Tuning a nanobody against Immunity protein 50

The target is Immunity protein 50 from Enterobacterales: MDSSDKMIFWNELDGAALLNRVFSEPVKISHVELFDFSVNRNGPSVIVSFDLIDQLPDKAPPKWGEFNRCRCGINCGGVDELEINGISTRLNALVIISSIDGTNYVRFLSEKFKLSLKCKHIQFMGPSVYLDG

The starting binder is a nanobody, numbered sequentially along its chain: EVQLVESGGGLVQPGGSLRLSCVGSGRTFSDTLPGWYRQAPGQEPEFLARILDDGDLVYADSVKGRFTISRDLAKSTVYLQMDYLKPEDTAVYYCNALFLSSIDDAWGQGTQVTVSS

Predicted starting complex, target first:
Amino acid sequence: MDSSDKMIFWNELDGAALLNRVFSEPVKISHVELFDFSVNRNGPSVIVSFDLIDQLPDKAPPKWGEFNRCRCGINCGGVDELEINGISTRLNALVIISSIDGTNYVRFLSEKFKLSLKCKHIQFMGPSVYLDG
Amino acid sequence: EVQLVESGGGLVQPGGSLRLSCVGSGRTFSDTLPGWYRQAPGQEPEFLARILDDGDLVYADSVKGRFTISRDLAKSTVYLQMDYLKPEDTAVYYCNALFLSSIDDAWGQGTQVTVSS
């Protein structure tokens, strides 16, 4: 009867075509390692970039070379509410995304950092890969 | 619209156990992700545990293996079982409910836990 409110896989988001091609299995929304976020008042938009934890492309094109990290992001557009509490340099954060009546609620949660926002649109960004040292 | 009331705090000796309870009211409580935080004097609040909507449990590293979060949906109650308590666990413990349809949280009033040698 009721629709699912929580998104389960990053693949459900708009912009996930490359994600669909380079992973043989859907990529579950769970913990990520936060890299960066930015707020653009002129959107208004919030972009969050992060690395997937323990998941790497298994169908990557040969030209991608060697990698041990997978960078992704989301571009949250039409941001109506935004709350940020705490700051840390490297964070493993739990991601929760829900969509209710055309409105999206996005949370990144860790021990000392919380980012919560309400937005009209979410665009998946990436993936891209790199080798960390 | 959601009220949270904690209980079960008190004085306990190191190595002891306590079980905190958090009773939630309101129809939307069952649709929240309940959790626990604590705050010691002069410190920032610290996340401890949360129950996700798929039943997964998340714990802070500082309490893994010693604390257990659980819930009884029929009683609208969330528990924090705290074992092997240390003086460092002394703090006010807060119940929290994270809404899936809002960016706001609901918070309880807090319950004091004191672990003294």

Every structure and every verdict on binding here comes from computation, not from measurement.

Does S102Y, in the binder's CDR3 loop, help or harm binding? It is predicted to harm it. S102 makes a backbone hydrogen bond to target R107, whereas the tyrosine candidate cannot be placed on the target with confidence. The ring may be too bulky where the chains run so close. The starting design remains the running best.

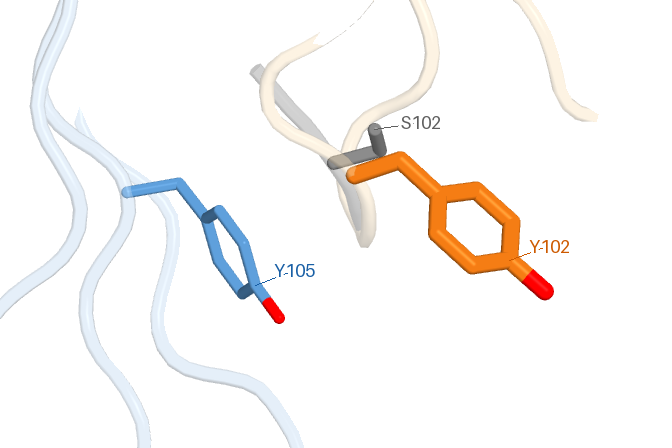
S102Y near target Y105, with the old side chain gray, the new one orange and the target's residues blue. In every panel, a dashed line is a polar contact in that particular model; a bond that most other predictions lack is treated as absent in the text.

Does D53S, in CDR2, improve or worsen binding? It improves predicted binding and is carried forward. Serine still rests against target K6 but gives up the aspartate's salt bridge to it. Binder D54 gains packing on target I8, while framework residues F47 and A60 stop packing on target E111. These exchanges do not clearly explain the gain.

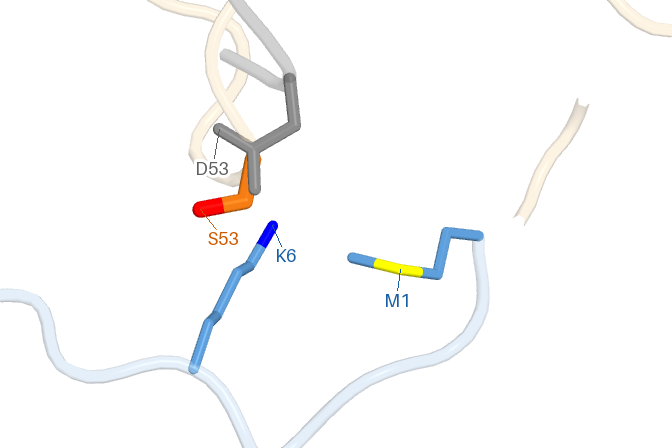
D53S beside target M1 and K6.

Would S30K, in CDR1, be an upgrade? No, the prediction is more of a wash. S30 lies against target M1, and the lysine finds no lasting partner, which suggests that this contact matters little. The running best keeps S30.

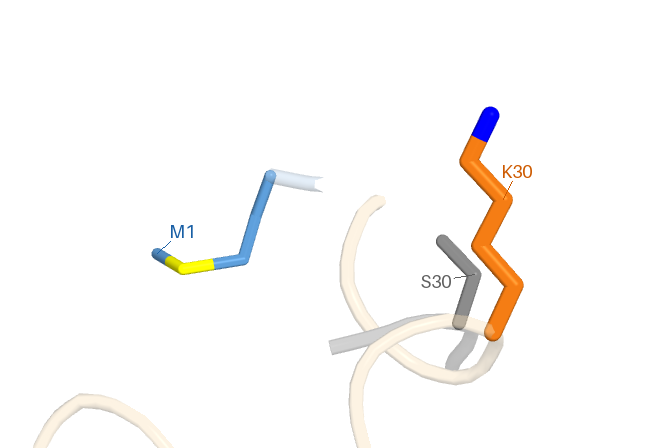
S30K shown with target M1.

Would L52Y in CDR2, together with D104Q in CDR3, be worth keeping? No, predicted binding declines sharply. Beforehand, L52 grazes target L94 and D104 makes a backbone hydrogen bond to target R107. Afterward, no reliable binding arrangement emerges. Either the larger ring or the lost charge could be responsible, and both replacements are dropped.

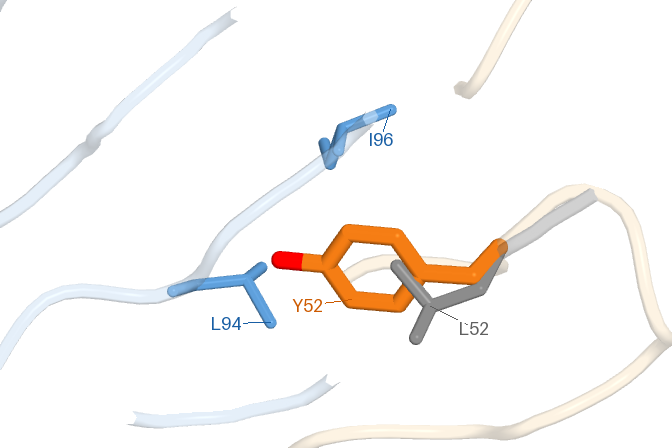
L52Y near target L94 and I96, with the candidate superimposed on the earlier design's pose.

Would L98M, in CDR3, be a step backward? No, in the prediction it is more like standing still. Leucine packs against target R107, and the flexible methionine also reaches target I96 and L109. Elsewhere, however, binder S53 and D54 lose their packing on target K6 and I8, and binder I103 loses a backbone hydrogen bond to R107. Gains and losses may cancel, and L98 stays.

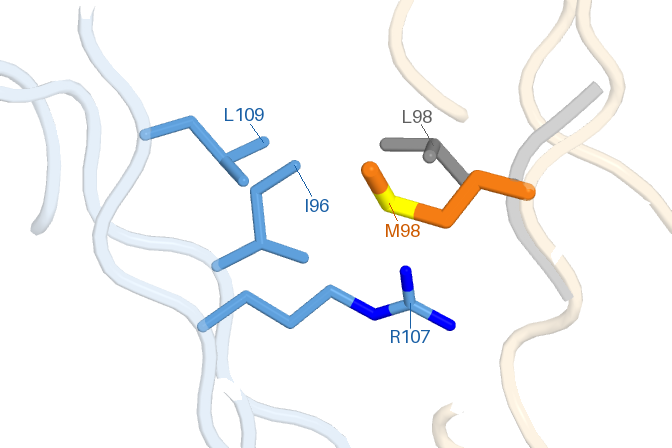
L98M among target I96, R107 and L109.

Do D54E in CDR2 and L100F in CDR3 together help or harm? They harm predicted binding, and neither is kept. D54 touches target I8 and forms a salt bridge with target K28, but the longer glutamate holds neither contact. F100 retains the leucine's contacts with target M1 and S98 and adds target K6. The losses at position 54 may outweigh the added packing, though the pair cannot be disentangled.

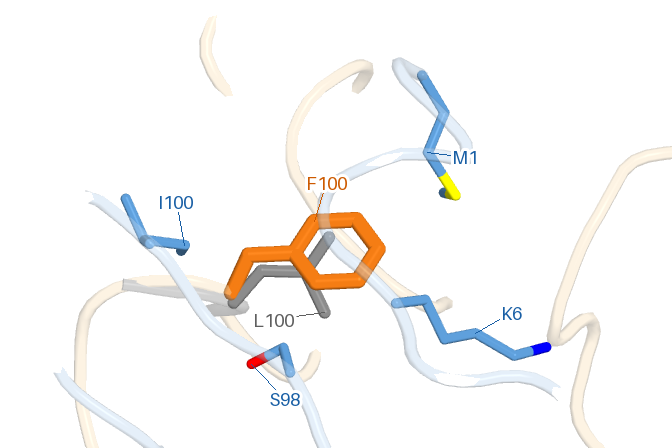
L100F with target M1, K6, S98 and I100.

Does I103M, in CDR3, improve or worsen binding? It worsens it in the model. Isoleucine sits against target S116, L117 and K118 and makes a backbone hydrogen bond to target R107. Methionine keeps the packing and extends it to target E81 and E83, but lacks the hydrogen bond. The stiffer, branched isoleucine may position the backbone better, and it stays.

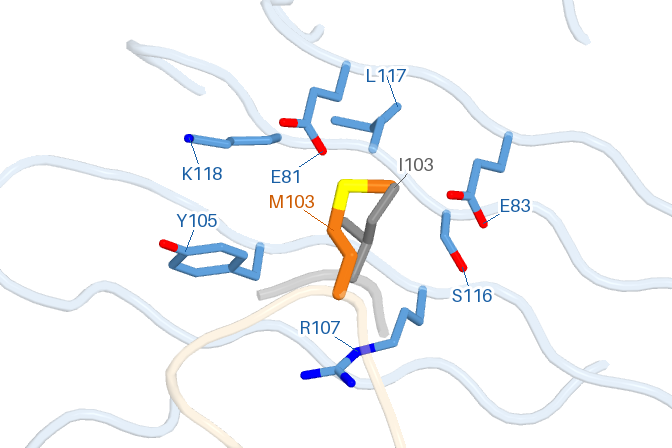
I103M with target E81, E83, R107 and S116 through K118.

Would L33Y, in CDR1, be an upgrade? Yes, a predicted upgrade, and it joins the running best. Leucine touches only target I96, while tyrosine spans I96 and target K6, plausibly because a broad ring suits both a hydrophobic side chain and the carbon stem of a lysine. CDR2 contacts shift too: binder L52 reaches I96 and binder D56 forms a salt bridge with K6, while binder S53 loosens from K6 and D54 leaves target I8 and K28.

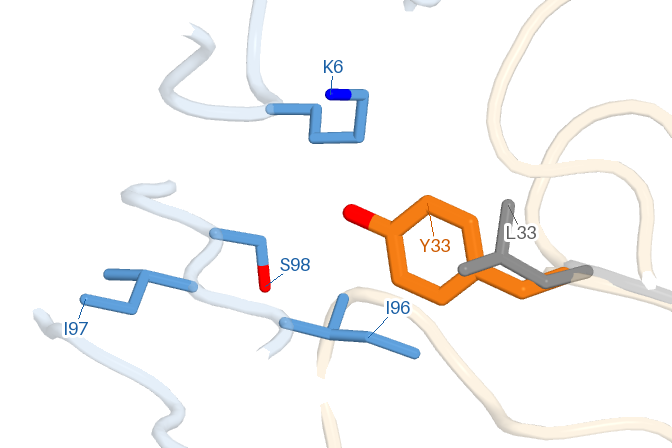
L33Y beside target K6, I96, I97 and S98.

Would L52S in CDR2, together with S101T in CDR3, be worth keeping? No, modelled binding falls steeply. L52 nestles against target K6, L94 and I96, which the small, polar serine only brushes, and binder Y33 and D56 lose their hold on K6. T101 preserves the backbone hydrogen bond to target Y105 while its packing moves from Y105 to target I100. Lost hydrophobic contact at position 52 seems the likelier cause, though neither replacement is tested alone.

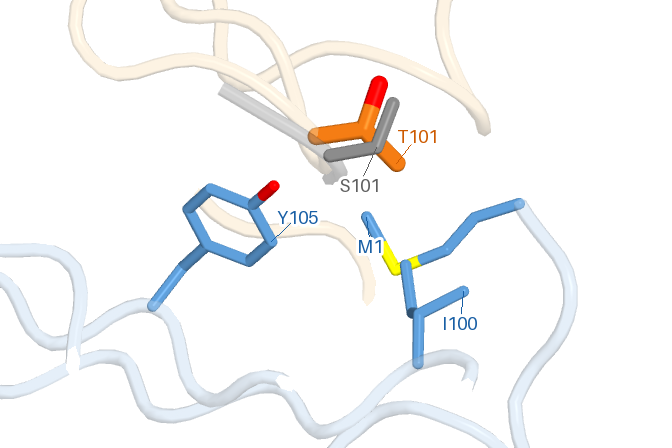
S101T near target M1, I100 and Y105.

Would I103K, in CDR3, be a step backward? Yes, predicted binding is far worse. In the running best, I103 lies against target E81, S116, L117 and K118, but the lysine candidate has no dependable docked position. Despite the nearby glutamate, this spot seems to prefer nonpolar packing, and a positive charge beside K118 may be costly.

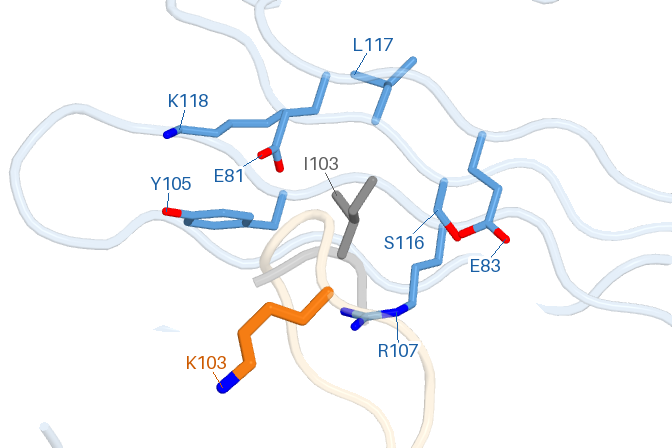
I103K superimposed on the earlier design's pose, near target E81, E83 and S116 through K118.

Do L52W in CDR2 and I103W in CDR3 help or harm? They greatly harm predicted binding and are discarded. L52 covers target K6, L94 and I96, and I103 covers target E81 and S116 through K118. With both tryptophans, the model finds no convincing complex. Crowding is a reasonable guess, at either site or both.

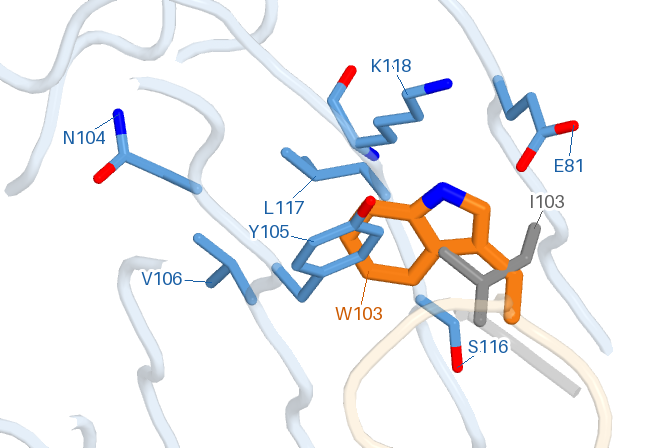
I103W superimposed on the earlier design's pose, near target E81, Y105 and S116 through K118.

Does L100R, in CDR3, improve or worsen binding? It improves computed binding, and this candidate becomes the running best. Arginine keeps the backbone hydrogen bond to target S98 and adds a salt bridge to target D2, which binder framework residue R71 now pairs with as well. A long, positive side chain appears well suited to reaching this acidic residue near the target's N-terminus.

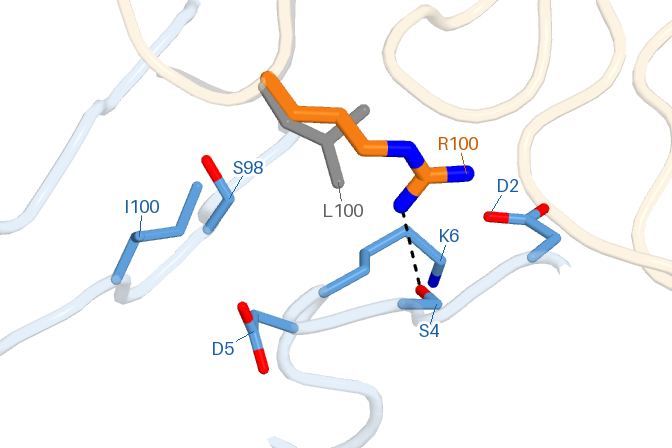
L100R with target D2, D5, K6 and S98.

Would F99D, in CDR3, be an upgrade? No, it is a predicted downgrade, so F99 stays. The backbone hydrogen bond to target R107 survives, and binder D105 gains a salt bridge to that arginine. However, binder R71 and R100 both lose their salt bridges to target D2. Phenylalanine may help indirectly, by shaping the loop that presents R100.

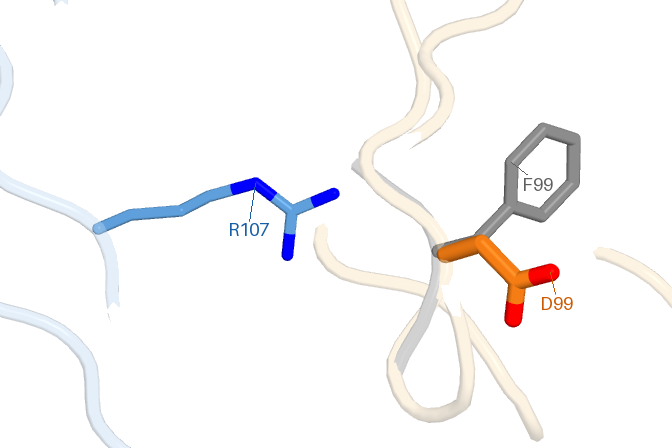
F99D beside target R107.

Would S53D in CDR2, together with F99P in CDR3, be worth keeping? No, binding is expected to decline. Restoring aspartate turns a faint contact with target K6 into a salt bridge, and proline retains the backbone hydrogen bond to target R107. As with F99D, though, binder R71 and R100 lose their pairing with target D2. That shared loss points toward the missing phenylalanine, but D53 also fared worse than serine earlier, so both may contribute.

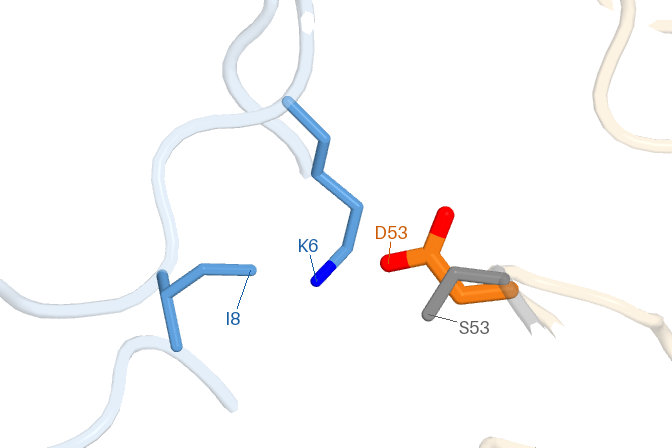
S53D near target K6 and I8.

Would Y33K, in CDR1, be a step backward? Yes, a large one in the prediction. Tyrosine lies across target K6 and I96, while lysine leaves the binder without a trustworthy placement. It removes the ring and would bring a positive charge near K6, either of which could hurt.

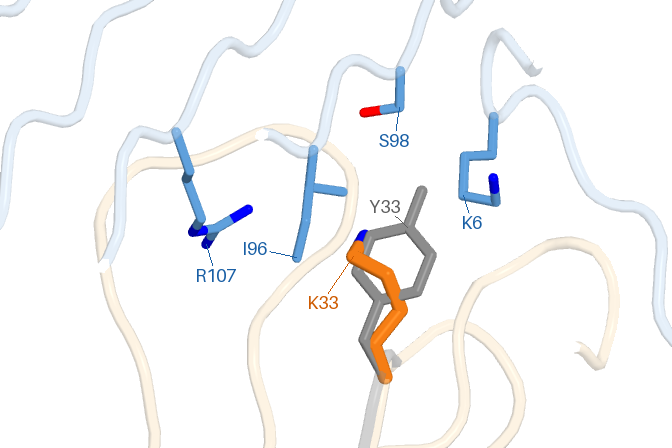
Y33K superimposed on the earlier design's pose, with target K6, I96, S98 and R107.

Does Y33S help or harm? It harms predicted binding severely, and Y33 stays. Serine makes no stable contact in place of the tyrosine's packing on target K6 and I96. Binder D54 takes over from D56 in pairing with K6, and framework links to target E111 and D2 disappear. Since serine also has a hydroxyl, the tyrosine's value probably lies in its large ring.

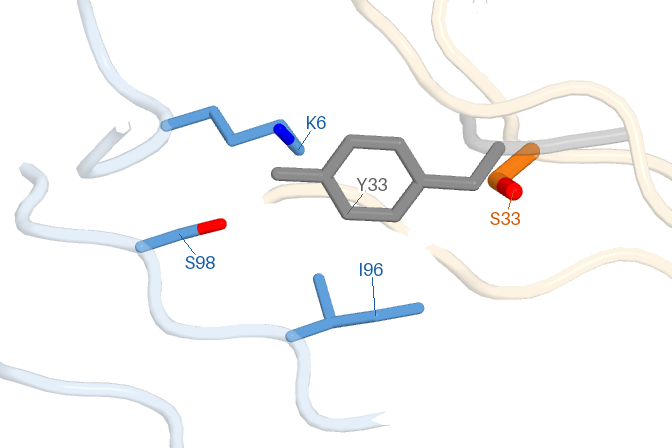
Y33S beside target K6, I96 and S98.

Do G55D in CDR2 and D105E in CDR3 improve or worsen binding? They improve it in the prediction, and both are carried forward. Position 55 has no settled target contact as either glycine or aspartate, and E105 forms a salt bridge with target K114 just as D105 does. The longer glutamate might reach more comfortably, but the contacts neither explain the gain nor show which replacement supplies it.

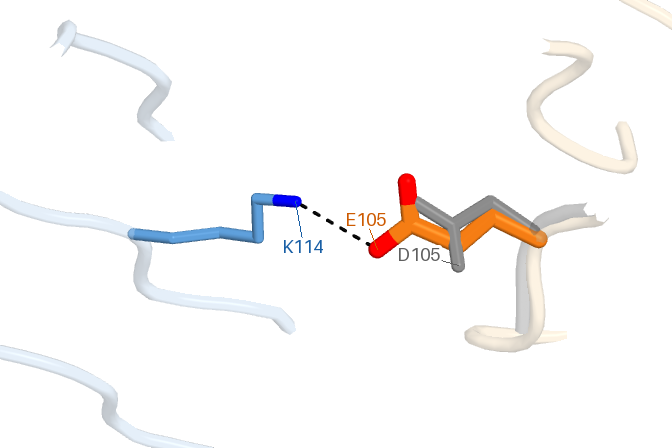
D105E with target K114.

Would D56L, in CDR2, be an upgrade? No, a modelled downgrade, so D56 is retained. Aspartate forms salt bridges with target K6 and K28, whereas leucine only skims K6. These lysines appear to favor a negative partner here over a nonpolar one of similar shape.

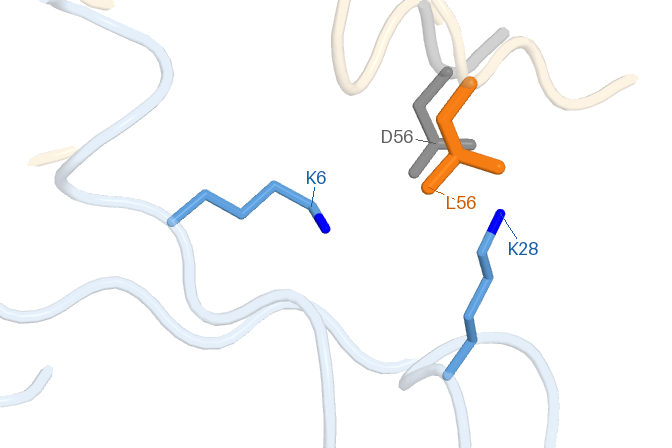
D56L near target K6 and K28.

The best design overall carries L33Y, D53S, G55D, L100R and D105E. It has a confidently modelled interface and is predicted to bind far better than the starting nanobody: EVQLVESGGGLVQPGGSLRLSCVGSGRTFSDTYPGWYRQAPGQEPEFLARILSDDDLVYADSVKGRFTISRDLAKSTVYLQMDYLKPEDTAVYYCNALFRSSIDEAWGQGTQVTVSS

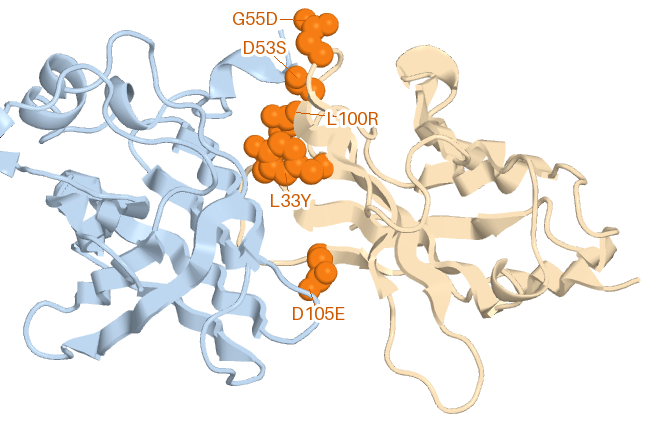
The whole final complex, with the target pale blue, the binder pale orange and the side chains that differ from the start as orange spheres.

Against this target, the predictions favor a binder whose CDR3, from position 99 through 104, makes backbone hydrogen bonds to the target's strand residues S98, Y105 and R107. Side chains still matter along that stretch: phenylalanine is preferred at 99, a small serine at 102, and a branched, nonpolar isoleucine at 103, against target E81, E83, S116 and L117. Binder position 98 accepts leucine or methionine about equally.

The predictions also favor covering target L94, I96 and K6, with an aromatic ring at binder position 33 and probably a medium-sized hydrophobic residue at 52, although that position changes only in paired replacements. Around this packing they favor complementary charges: binder R100 and R71 toward target D2, binder D56 toward target K6 and K28, and an acidic residue at binder position 105 toward target K114.

The choices to avoid, by these predictions, are lysine or serine at binder position 33, leucine at 56, aspartate at 99, tyrosine at 102, and lysine or methionine at 103. An added contact is not enough on its own, since several candidates gain packing or a salt bridge, give up contacts elsewhere, and come out no better or worse in predicted binding.